The binder covered a surface of the target, a bacterial FAS1-like dehydratase domain-containing protein, where an exposed β-strand edge lay beside a patch of helices and loops. The binder's first strand paired with that edge, and its third and fourth helices lay across the patch. All structures and binding effects described here were computed, and none were measured.

Target sequence: MIDKKWIGYESPPSELSLERSRLRFFAKSIGETSAIYTDVEAARAAGYADLPAPPTFLFAAEMDSRASDLLLQTLEIPIAKILHGEQSFCYHQTVCAGDSITVRSRVDDIYVKKNGALEFVVKTSRATNQNNDLVAEMRSVIVVRN

Starting binder sequence: MHVHIDFLKISGALLSALENRDKEALRKILEEVKEENGEDGETGVLAIAVYLLYVARRNKISKEKKDAMLEVISEFAEEIKKENQ

Folding the sequences together gives this model.
């Protein structure tokens, strides 16, 4: 069982990778055909500093981050038992290749249902850019099936 | 942009649809996600892509299987974007 002492745990800050190749791959995966997502010159002509990230990219990048892995390790959650419950994300500002994006996460709650057969961890994350602007907020409910 | 997804509700149907290359099942899932999140077709496509990335990372799915599933998602996403234009 996950120890409730971890309520309030805050991850170390984690830098998300906004490399052009990662952004192009994500855009292709979601079917984006606009040249702004693949051609830097087209992106700059449209007013972006570099390739913009498609919406929800920061969620995918956060899930693949070292901070996400450290959270699972710290709470001693076996990956094999994880189901993804609920996910919410709110985007405030477009980010581009070359931006320095930092994510910080917090465990807001830990609770159980079905006499401990299901354990729930509520994680919130905030992404900020190099100017300390809030660019995205994310909330995940991680379900551990025992 | 504000997106909410209940993966417990859709995860079984989504995985089955991807494994079977069942684009009609994917479309039905997209419609359910759009009902919960509004008329943004990109929301549904992104939700599907994000879910696949999560599943691939969590279950350590082979590169070959991951690439095959991504091809299905990419083809479907292109069809949806054409239909919404």
């Amino acid at each position: 069982m996950i120890d409730k002492k971890w309520i309030g745990y805050e991850s170390p800050p984690s830098e998300l990778s906004l490399e052009r190749s990662r952004l192009r791959f994500f855009a292709k995966s979601i079917g984006e055909t606009s040249a702004i997502y693949t051609d830097v010159e087209a992106a700059r002509a449209a007013g972006y500093a570099d390739l913009p990230a498609p919406p929800t990219f920061l969620f995918a990048a956060e899930m693949d981050s070292r901070a996400s892995d450290l959270l699972l390790q710290t709470l001693e959650i076996p990956i094999a038992k994880i189901l993804h419950g609920e996910q919410s994300f709110c985007y405030h500002q477009t980010v581009c290749a070359g931006d320095s994006i930092t994510v910080r996460s917090r465990v807001d709650d830990i609770y159980v249902k079905k006499n401990g057969a299901l354990e729930f961890v509520v994680k919130t994350s905030r992404a900020t850019n190099q100017n300390n602007d809030l660019v995205a907020e994310m909330r995940s409910v991680i379900v551990v099936r025992n | 942009m504000h997106v909410h997804i209940d993966f417990l509700k859709i995860s079984g149907a989504l995985l089955s649809a991807l494994e079977n290359r069942d684009k009609e099942a994917l479309r039905k899932i997209l419609e359910e996600v759009k009902e919960e999140n509004g008329e943004d077709g990109e929301t549904g496509v992104l939700a599907i892509a994000v879910y696949l990335l999560y599943v691939a990372r969590r279950n350590k799915i082979s590169k070959e299987k991951k690439d095959a599933m991504l091809e299905v998602i990419s083809e479907f996403a292109e069809e949806i974007k054409k239909e919404n234009q």

Each variant was made from, and compared with, the working design, meaning the best one up to that point. All mutations were in the binder.

## Variant 1: Y51E

The Y51E variant, altered in helix 3, was predicted to be less able to bind the target. The tyrosine had made no consistent target contact, and the variant could not be placed reliably, so the contacts did not explain the loss. The starting design was retained.

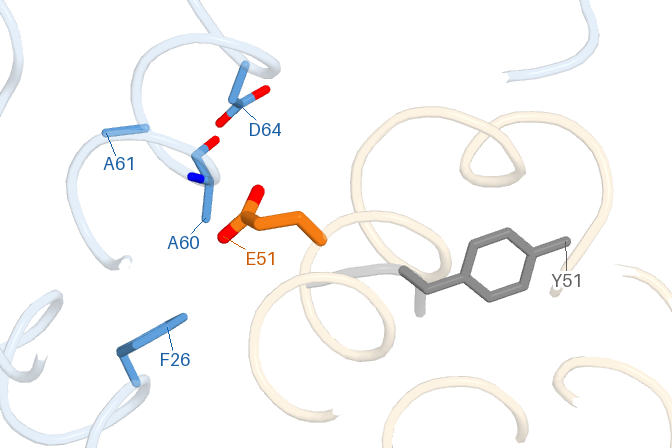
Y51E overlaid on the earlier design's pose, with the old side chain in gray, the new one in orange and target F26, A60, A61 and D64 in blue. Here and below, any dashes link polar atoms that lie close in one sampled model; a bond that most other predictions lack is treated as absent in the text.

## Variant 2: I5L

In the prediction, I5L in the first strand made binding much stronger. Both residues formed a backbone hydrogen bond with target Q87, but the binder shifted its position. Binder F7 now met target F59, binder T43 met target F89, and binder L8 gained a backbone bond to target G85, while binder S74 lost its bond to target K28. Moving the side-chain branch away from the backbone may have allowed a better overall fit. I5L was carried forward.

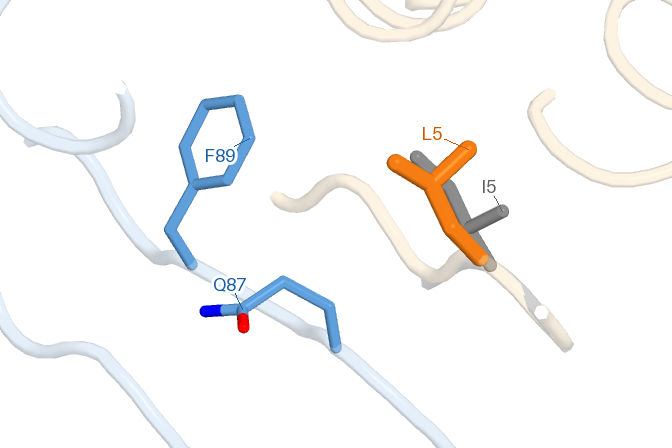
I5L with target Q87 and F89.

## Variant 3: F7L, L8M, E36A, Y51E

Combining F7L and L8M in helix 1, E36A in helix 2 and Y51E in helix 3 was favorable for predicted binding. Binder L7 kept the phenylalanine's contacts except that with target F59. Binder M8 stayed against target V143 but exchanged contacts with target L83 and G85 for a backbone bond to H84. Position 36 had no lasting contact before or after.

Binder Y51 had by now come to rest on target H84, and glutamate added a hydrogen bond there. Y51E may thus have suited the shifted pose, although no single mutation could be credited. All four entered the working design.

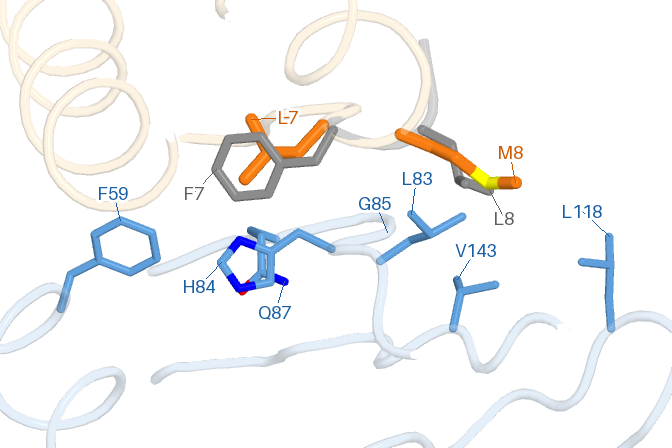
L8M and F7L with target F59, L83, H84, G85, Q87 and V143.

## Variant 4: V3W

V3W, in the first strand, was expected to leave the binder far less able to bind. Valine had both paired with the backbone of target F89 and nestled against that residue. With tryptophan, no reliable bound arrangement emerged, perhaps because the large ring could not fit beside the paired strands. Valine was kept.

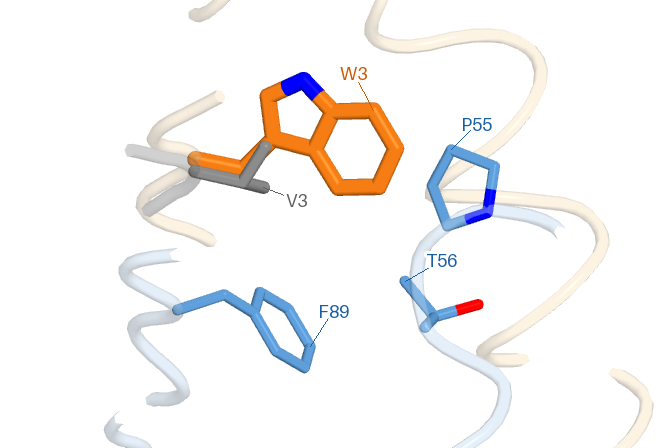
V3W with target P55, T56 and F89.

## Variant 5: L5N, M8N, V50L, L70V

Together, L5N in the strand, M8N in helix 1, V50L in helix 3 and L70V in helix 4 made modelled binding much weaker. Binder N5 added a hydrogen bond to target Q87, and binder N8 added a backbone bond to target G85 but lost V143. Binder L50 kept target F26 and A60 but lost F59, while binder V70 still met target I30. The new polar bonds apparently did not make up for lost hydrophobic packing, and the set was discarded.

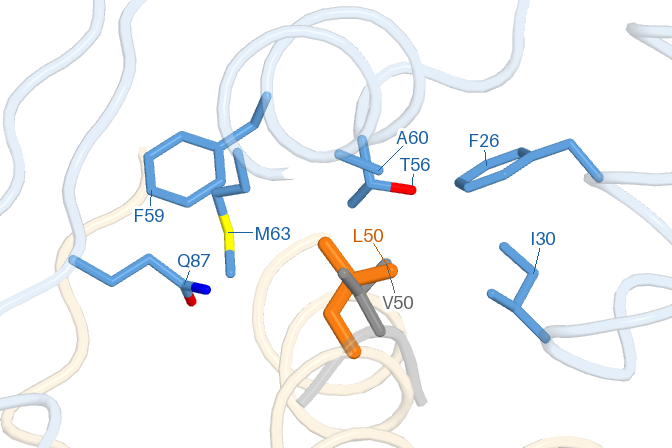
V50L with target F26, I30, T56, F59, A60 and M63.

## Variant 6: E51Q

E51Q, in helix 3, was unfavorable for predicted binding. Glutamate had rested on target H84 and hydrogen-bonded to it, whereas glutamine only grazed target M63 and H84. Since the two side chains are similar in size, the carboxylate was probably the better partner for the histidine. E51 stayed.

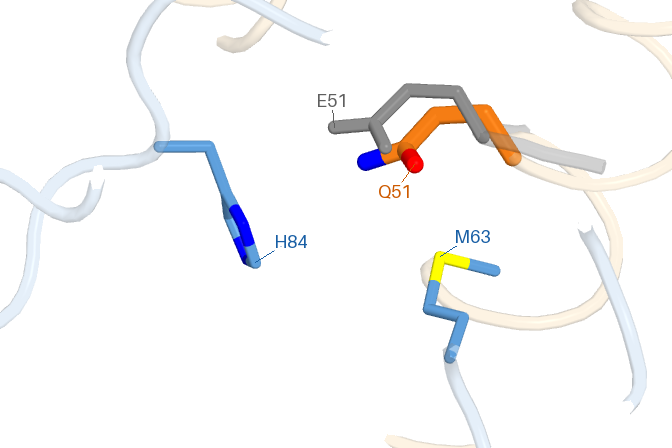
E51Q with target M63 and H84.

## Variant 7: R58V

The R58V variant, changed in helix 3, was predicted to bind about as well as the working design. Arginine had hydrogen-bonded to the backbone of target I79, A80 and I82, and valine made no lasting contact. Those bonds seemed to add little, possibly because water could replace them. The mutation was not adopted.

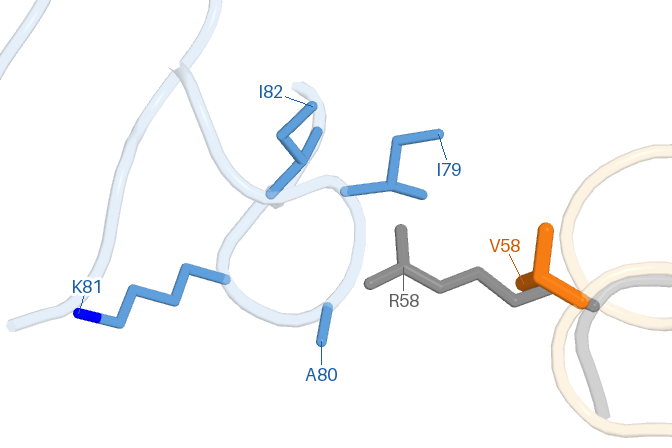
R58V with target I79, A80, K81 and I82.

## Variant 8: V3A, H4R, M8V, L70V

As computed, V3A and H4R in the strand, with M8V in helix 1 and L70V in helix 4, made binding much weaker. The original residues had touched target F89, E86, V143 and I30, respectively, and the variant had no dependable placement. Reduced packing at position 3 was a plausible cause, but it could not be separated from the other changes. None was kept.

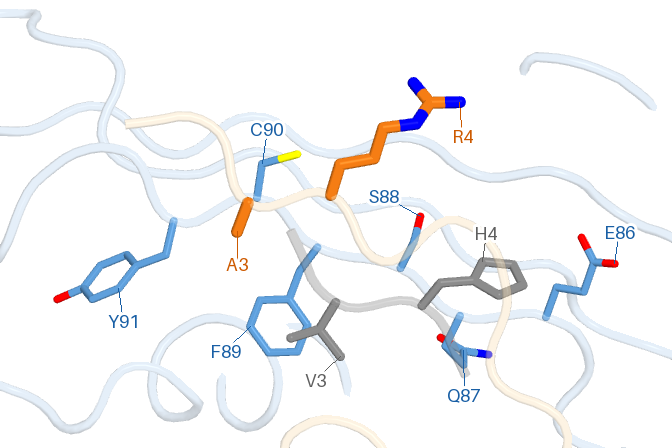
V3A and H4R overlaid on the earlier design's pose, with target residues E86 through Y91.

## Variant 9: L46Y

L46Y, in helix 3, was favorable for modelled binding. Leucine had only brushed target I30, E32 and T56. Tyrosine settled against I30 and E32 and hydrogen-bonded to the latter. Its longer reach and polar tip appeared to suit a spot where a hydrophobic residue adjoined an acidic loop residue. This variant became the working design.

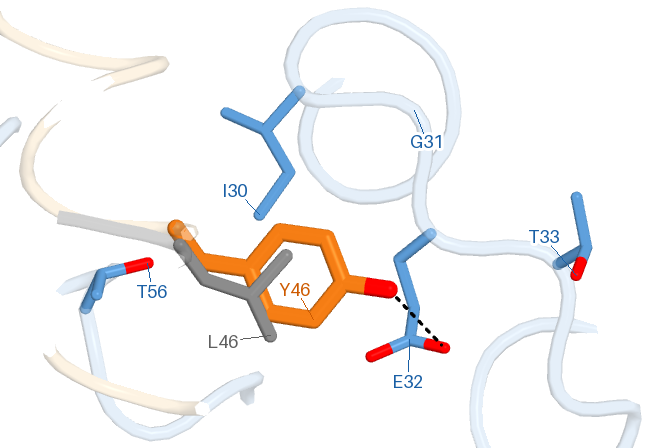
L46Y with target I30, G31, E32, T33 and T56.

## Variant 10: V3Q

The strand mutation V3Q was predicted to leave the binder far less able to bind. In place of valine's backbone pairing and packing with target F89, there was no trustworthy pose. Taken with V3W, this suggested that the site needed a side chain both compact and nonpolar. Valine again stayed.

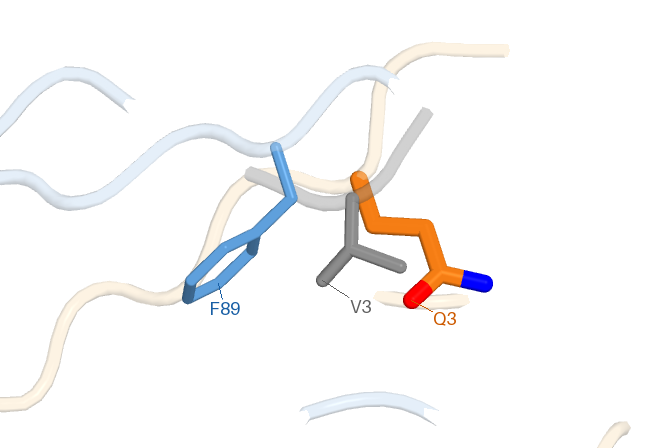
V3Q with target F89.

## Variant 11: T43S, A47L, E51H, L53V

Four helix 3 mutations, T43S, A47L, E51H and L53V, made predicted binding much weaker. Binder positions 43 and 47 both left target F89: the serine only skimmed target P55 and T56, and the leucine lay against target T56 and F59. Binder H51 bonded to target Q87 instead of H84, and binder V53 scarcely reached target S29, which leucine had contacted.

Binder M1 gained contact with target F89 as binder V3 lost its packing there, and binder V50 lost target F59. Disturbed packing around these phenylalanines may have caused the decline. The set was dropped.

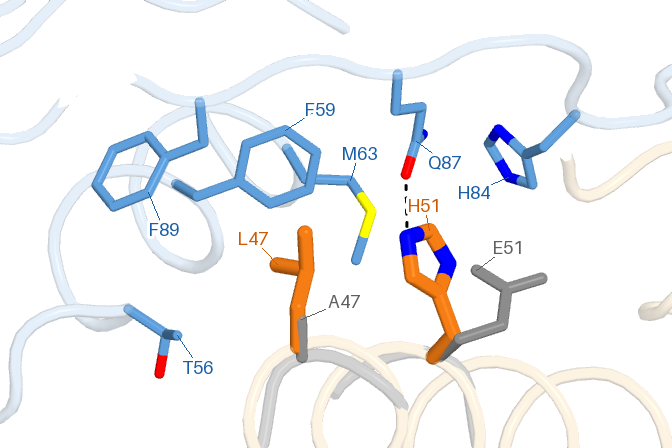
E51H and A47L with target T56, F59, H84, Q87 and F89.

## Variant 12: R58E

R58E, in helix 3, was roughly neutral for computed binding. The bonds to the backbone of target I79, A80 and I82 disappeared again, while binder M8 gained contact with target L83. Tolerance of even a charge reversal supported the view that position 58 contributed little. The working design was unchanged.

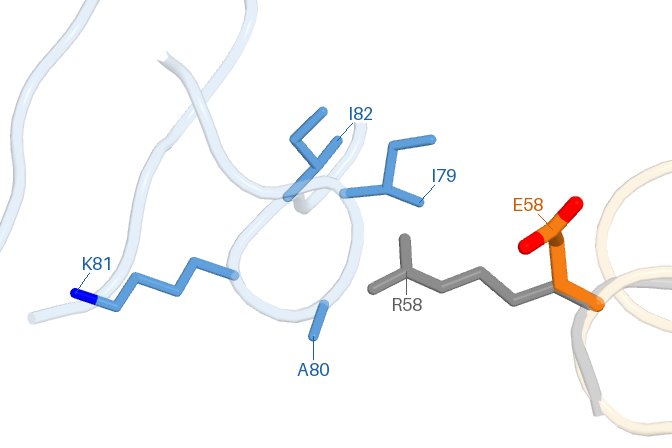
R58E with target I79, A80, K81 and I82.

## Variant 13: L53I

L53I, in helix 3, was expected to leave the binder about as able to bind. Either isomer leaned on target S29, consistent with a conservative exchange. Binder L70 lost contact with target I30 at no evident cost. Leucine was retained.

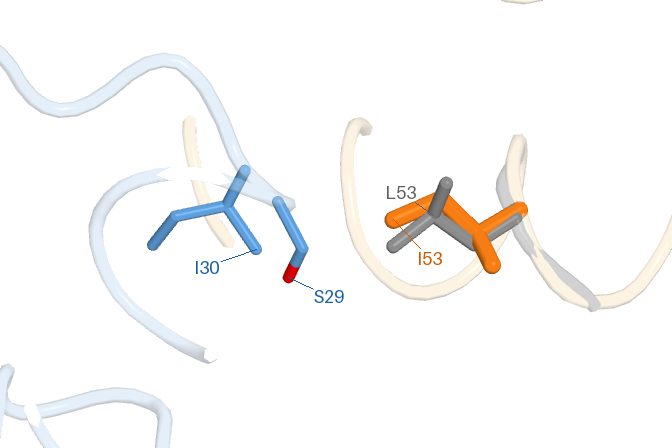
L53I with target S29 and I30.

## Variant 14: L7A

In the model, L7A in helix 1 made little difference to binding. Alanine lost target Q87 but kept the contact with H84 and the backbone bond to G85, which may have mattered more than side-chain bulk. Elsewhere, binder A47 and Y54 lost target F89 and M63, respectively, and binder D6 approached the like-charged target E86. The mutation was not carried forward.

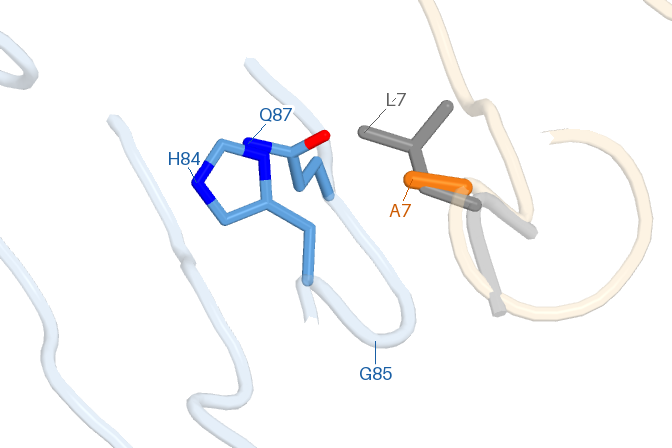
L7A with target H84, G85 and Q87.

## Variant 15: K81R

K81R, in the binder's fourth helix, was essentially neutral for predicted binding. Arginine preserved the positive charge and the salt bridge to target E32. Binder S74 no longer packed against target G31, and binder Y46 lost its hydrogen bond to target E32, hinting that the tyrosine helped mainly through packing. Lysine stayed.

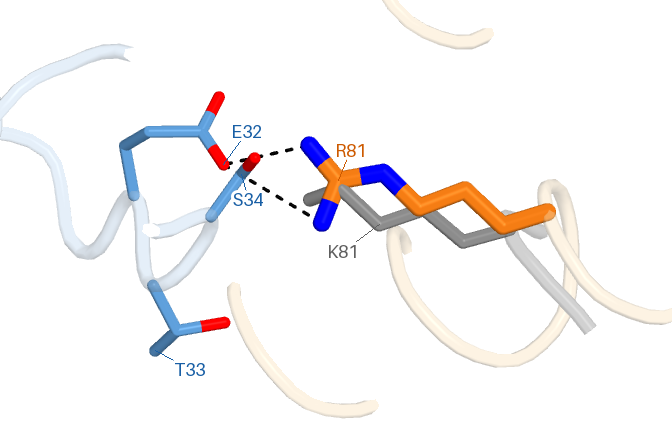
Binder mutation K81R with target E32, T33 and S34.

## Variant 16: L7H, A49L, Y54V, K81L

The variant with L7H in helix 1, A49L and Y54V in helix 3 and K81L in helix 4 was predicted to be far less able to bind. Binder H7 kept target H84 and G85 but lost Q87, and binder L49 lost target I30. Binder V54 kept target M63 but traded H84 for D64, while binder L81 could not form the salt bridge to target E32.

Binder M8 also parted from target H84 and V143, and binder L53 from target S29. New packing of binder L5 against target Q87 and a salt bridge from binder R58 to target D69 apparently did not offset these scattered losses. No single cause was isolated, and the set was discarded.

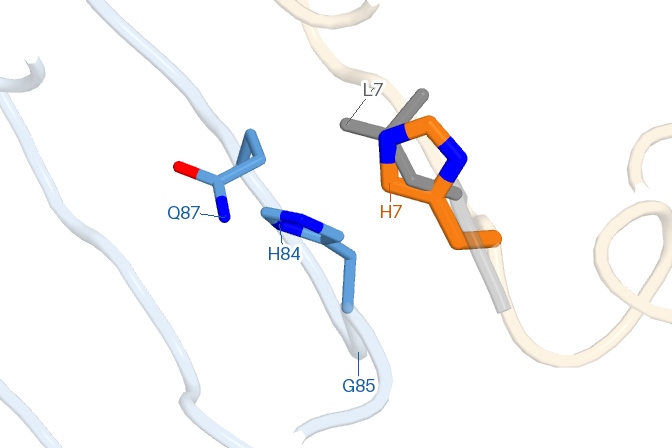
L7H with target H84, G85 and Q87.

## Variant 17: L70P

L70P, in helix 4, left computed binding about the same. Leucine had lain against target I30, whereas proline only grazed target K28, S29 and G31. Binder L7 shifted its packing from target Q87 to G85, binder M8 gained target L83 and moved its backbone bond from H84 to G85, and binder R58 lost its bond to target A80. Proline usually disrupts helices, and the contacts did not explain its tolerance here. It was not adopted.

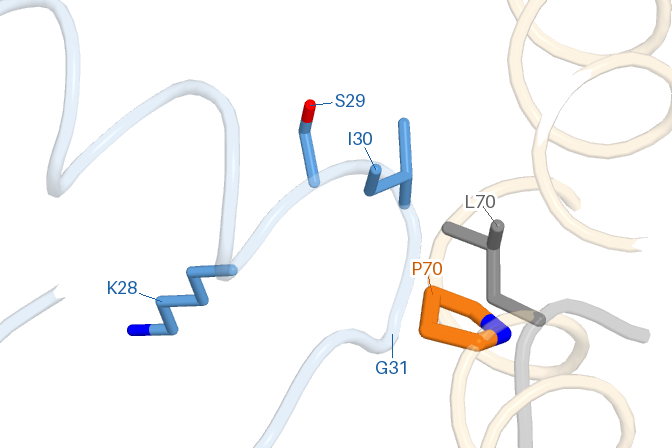
L70P with target K28, S29, I30 and G31.

## Variant 18: L5Y

L5Y, in the first strand, was unfavorable for predicted binding. Tyrosine kept the backbone bond to target Q87 and added packing there. However, binder L7 lost target Q87, and target H84 lost both its backbone bond to binder M8 and its packing with binder E51. The ring probably displaced neighboring interactions, and leucine was kept.

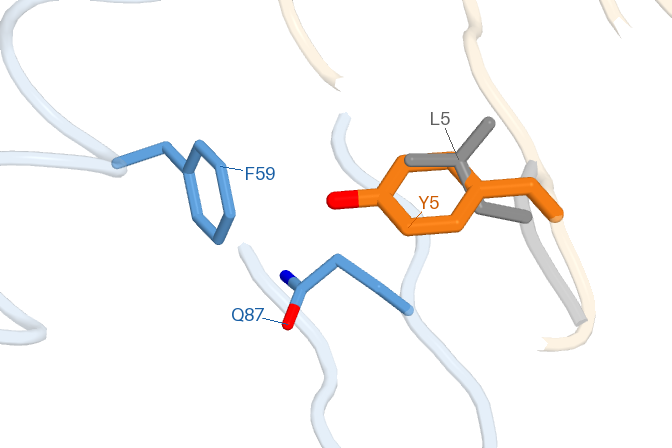
L5Y with target F59 and Q87.

## The final design

The best design was variant 9, which carried I5L, F7L, L8M, E36A, L46Y and Y51E. It was predicted to bind far better than the starting design, and its interface was modelled with confidence.

Final binder sequence: MHVHLDLMKISGALLSALENRDKEALRKILEEVKEANGEDGETGVYAIAVELLYVARRNKISKEKKDAMLEVISEFAEEIKKENQ

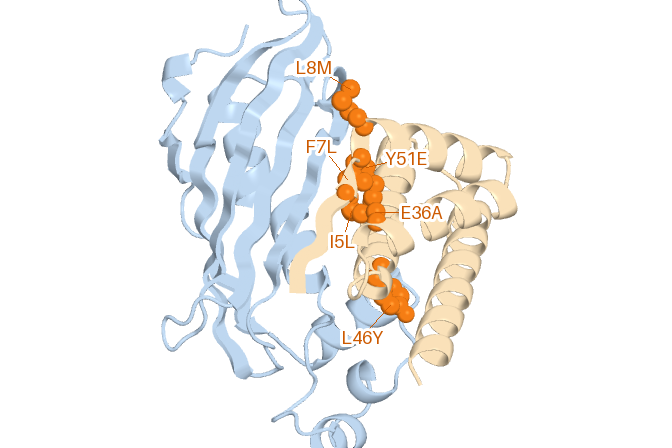
The final complex, with the target in pale blue, the binder in pale orange and side chains that differ from the start as orange spheres.

## What the predictions favored

The predictions favored backbone pairing along the target's strand edge, with binder positions 1, 3, 5, 7 and 8 bonded to target Y91, F89, Q87, G85 and H84, respectively. Side chains still mattered there: compact, nonpolar valine was preferred at position 3, and leucine outperformed isoleucine and tyrosine at position 5. Position 7 accepted leucine or alanine.

On helix 3, the favored design had tyrosine at position 46 against target I30 and E32, and glutamate at position 51 against target H84, although that glutamate had been unfavorable in the starting design. Binder T43 and A47 covered target F89, and binder V50 covered target F26, F59 and A60. Support for these small residues, and for binder M8 against target V143, came only from combined mutations. Binder positions 58 and 70 were permissive, and positions 53 and 81 accepted conservative exchanges.

The predictions argued against bulky or polar residues at position 3, and against gaining a new contact at the expense of established packing around target F59, H84 and F89.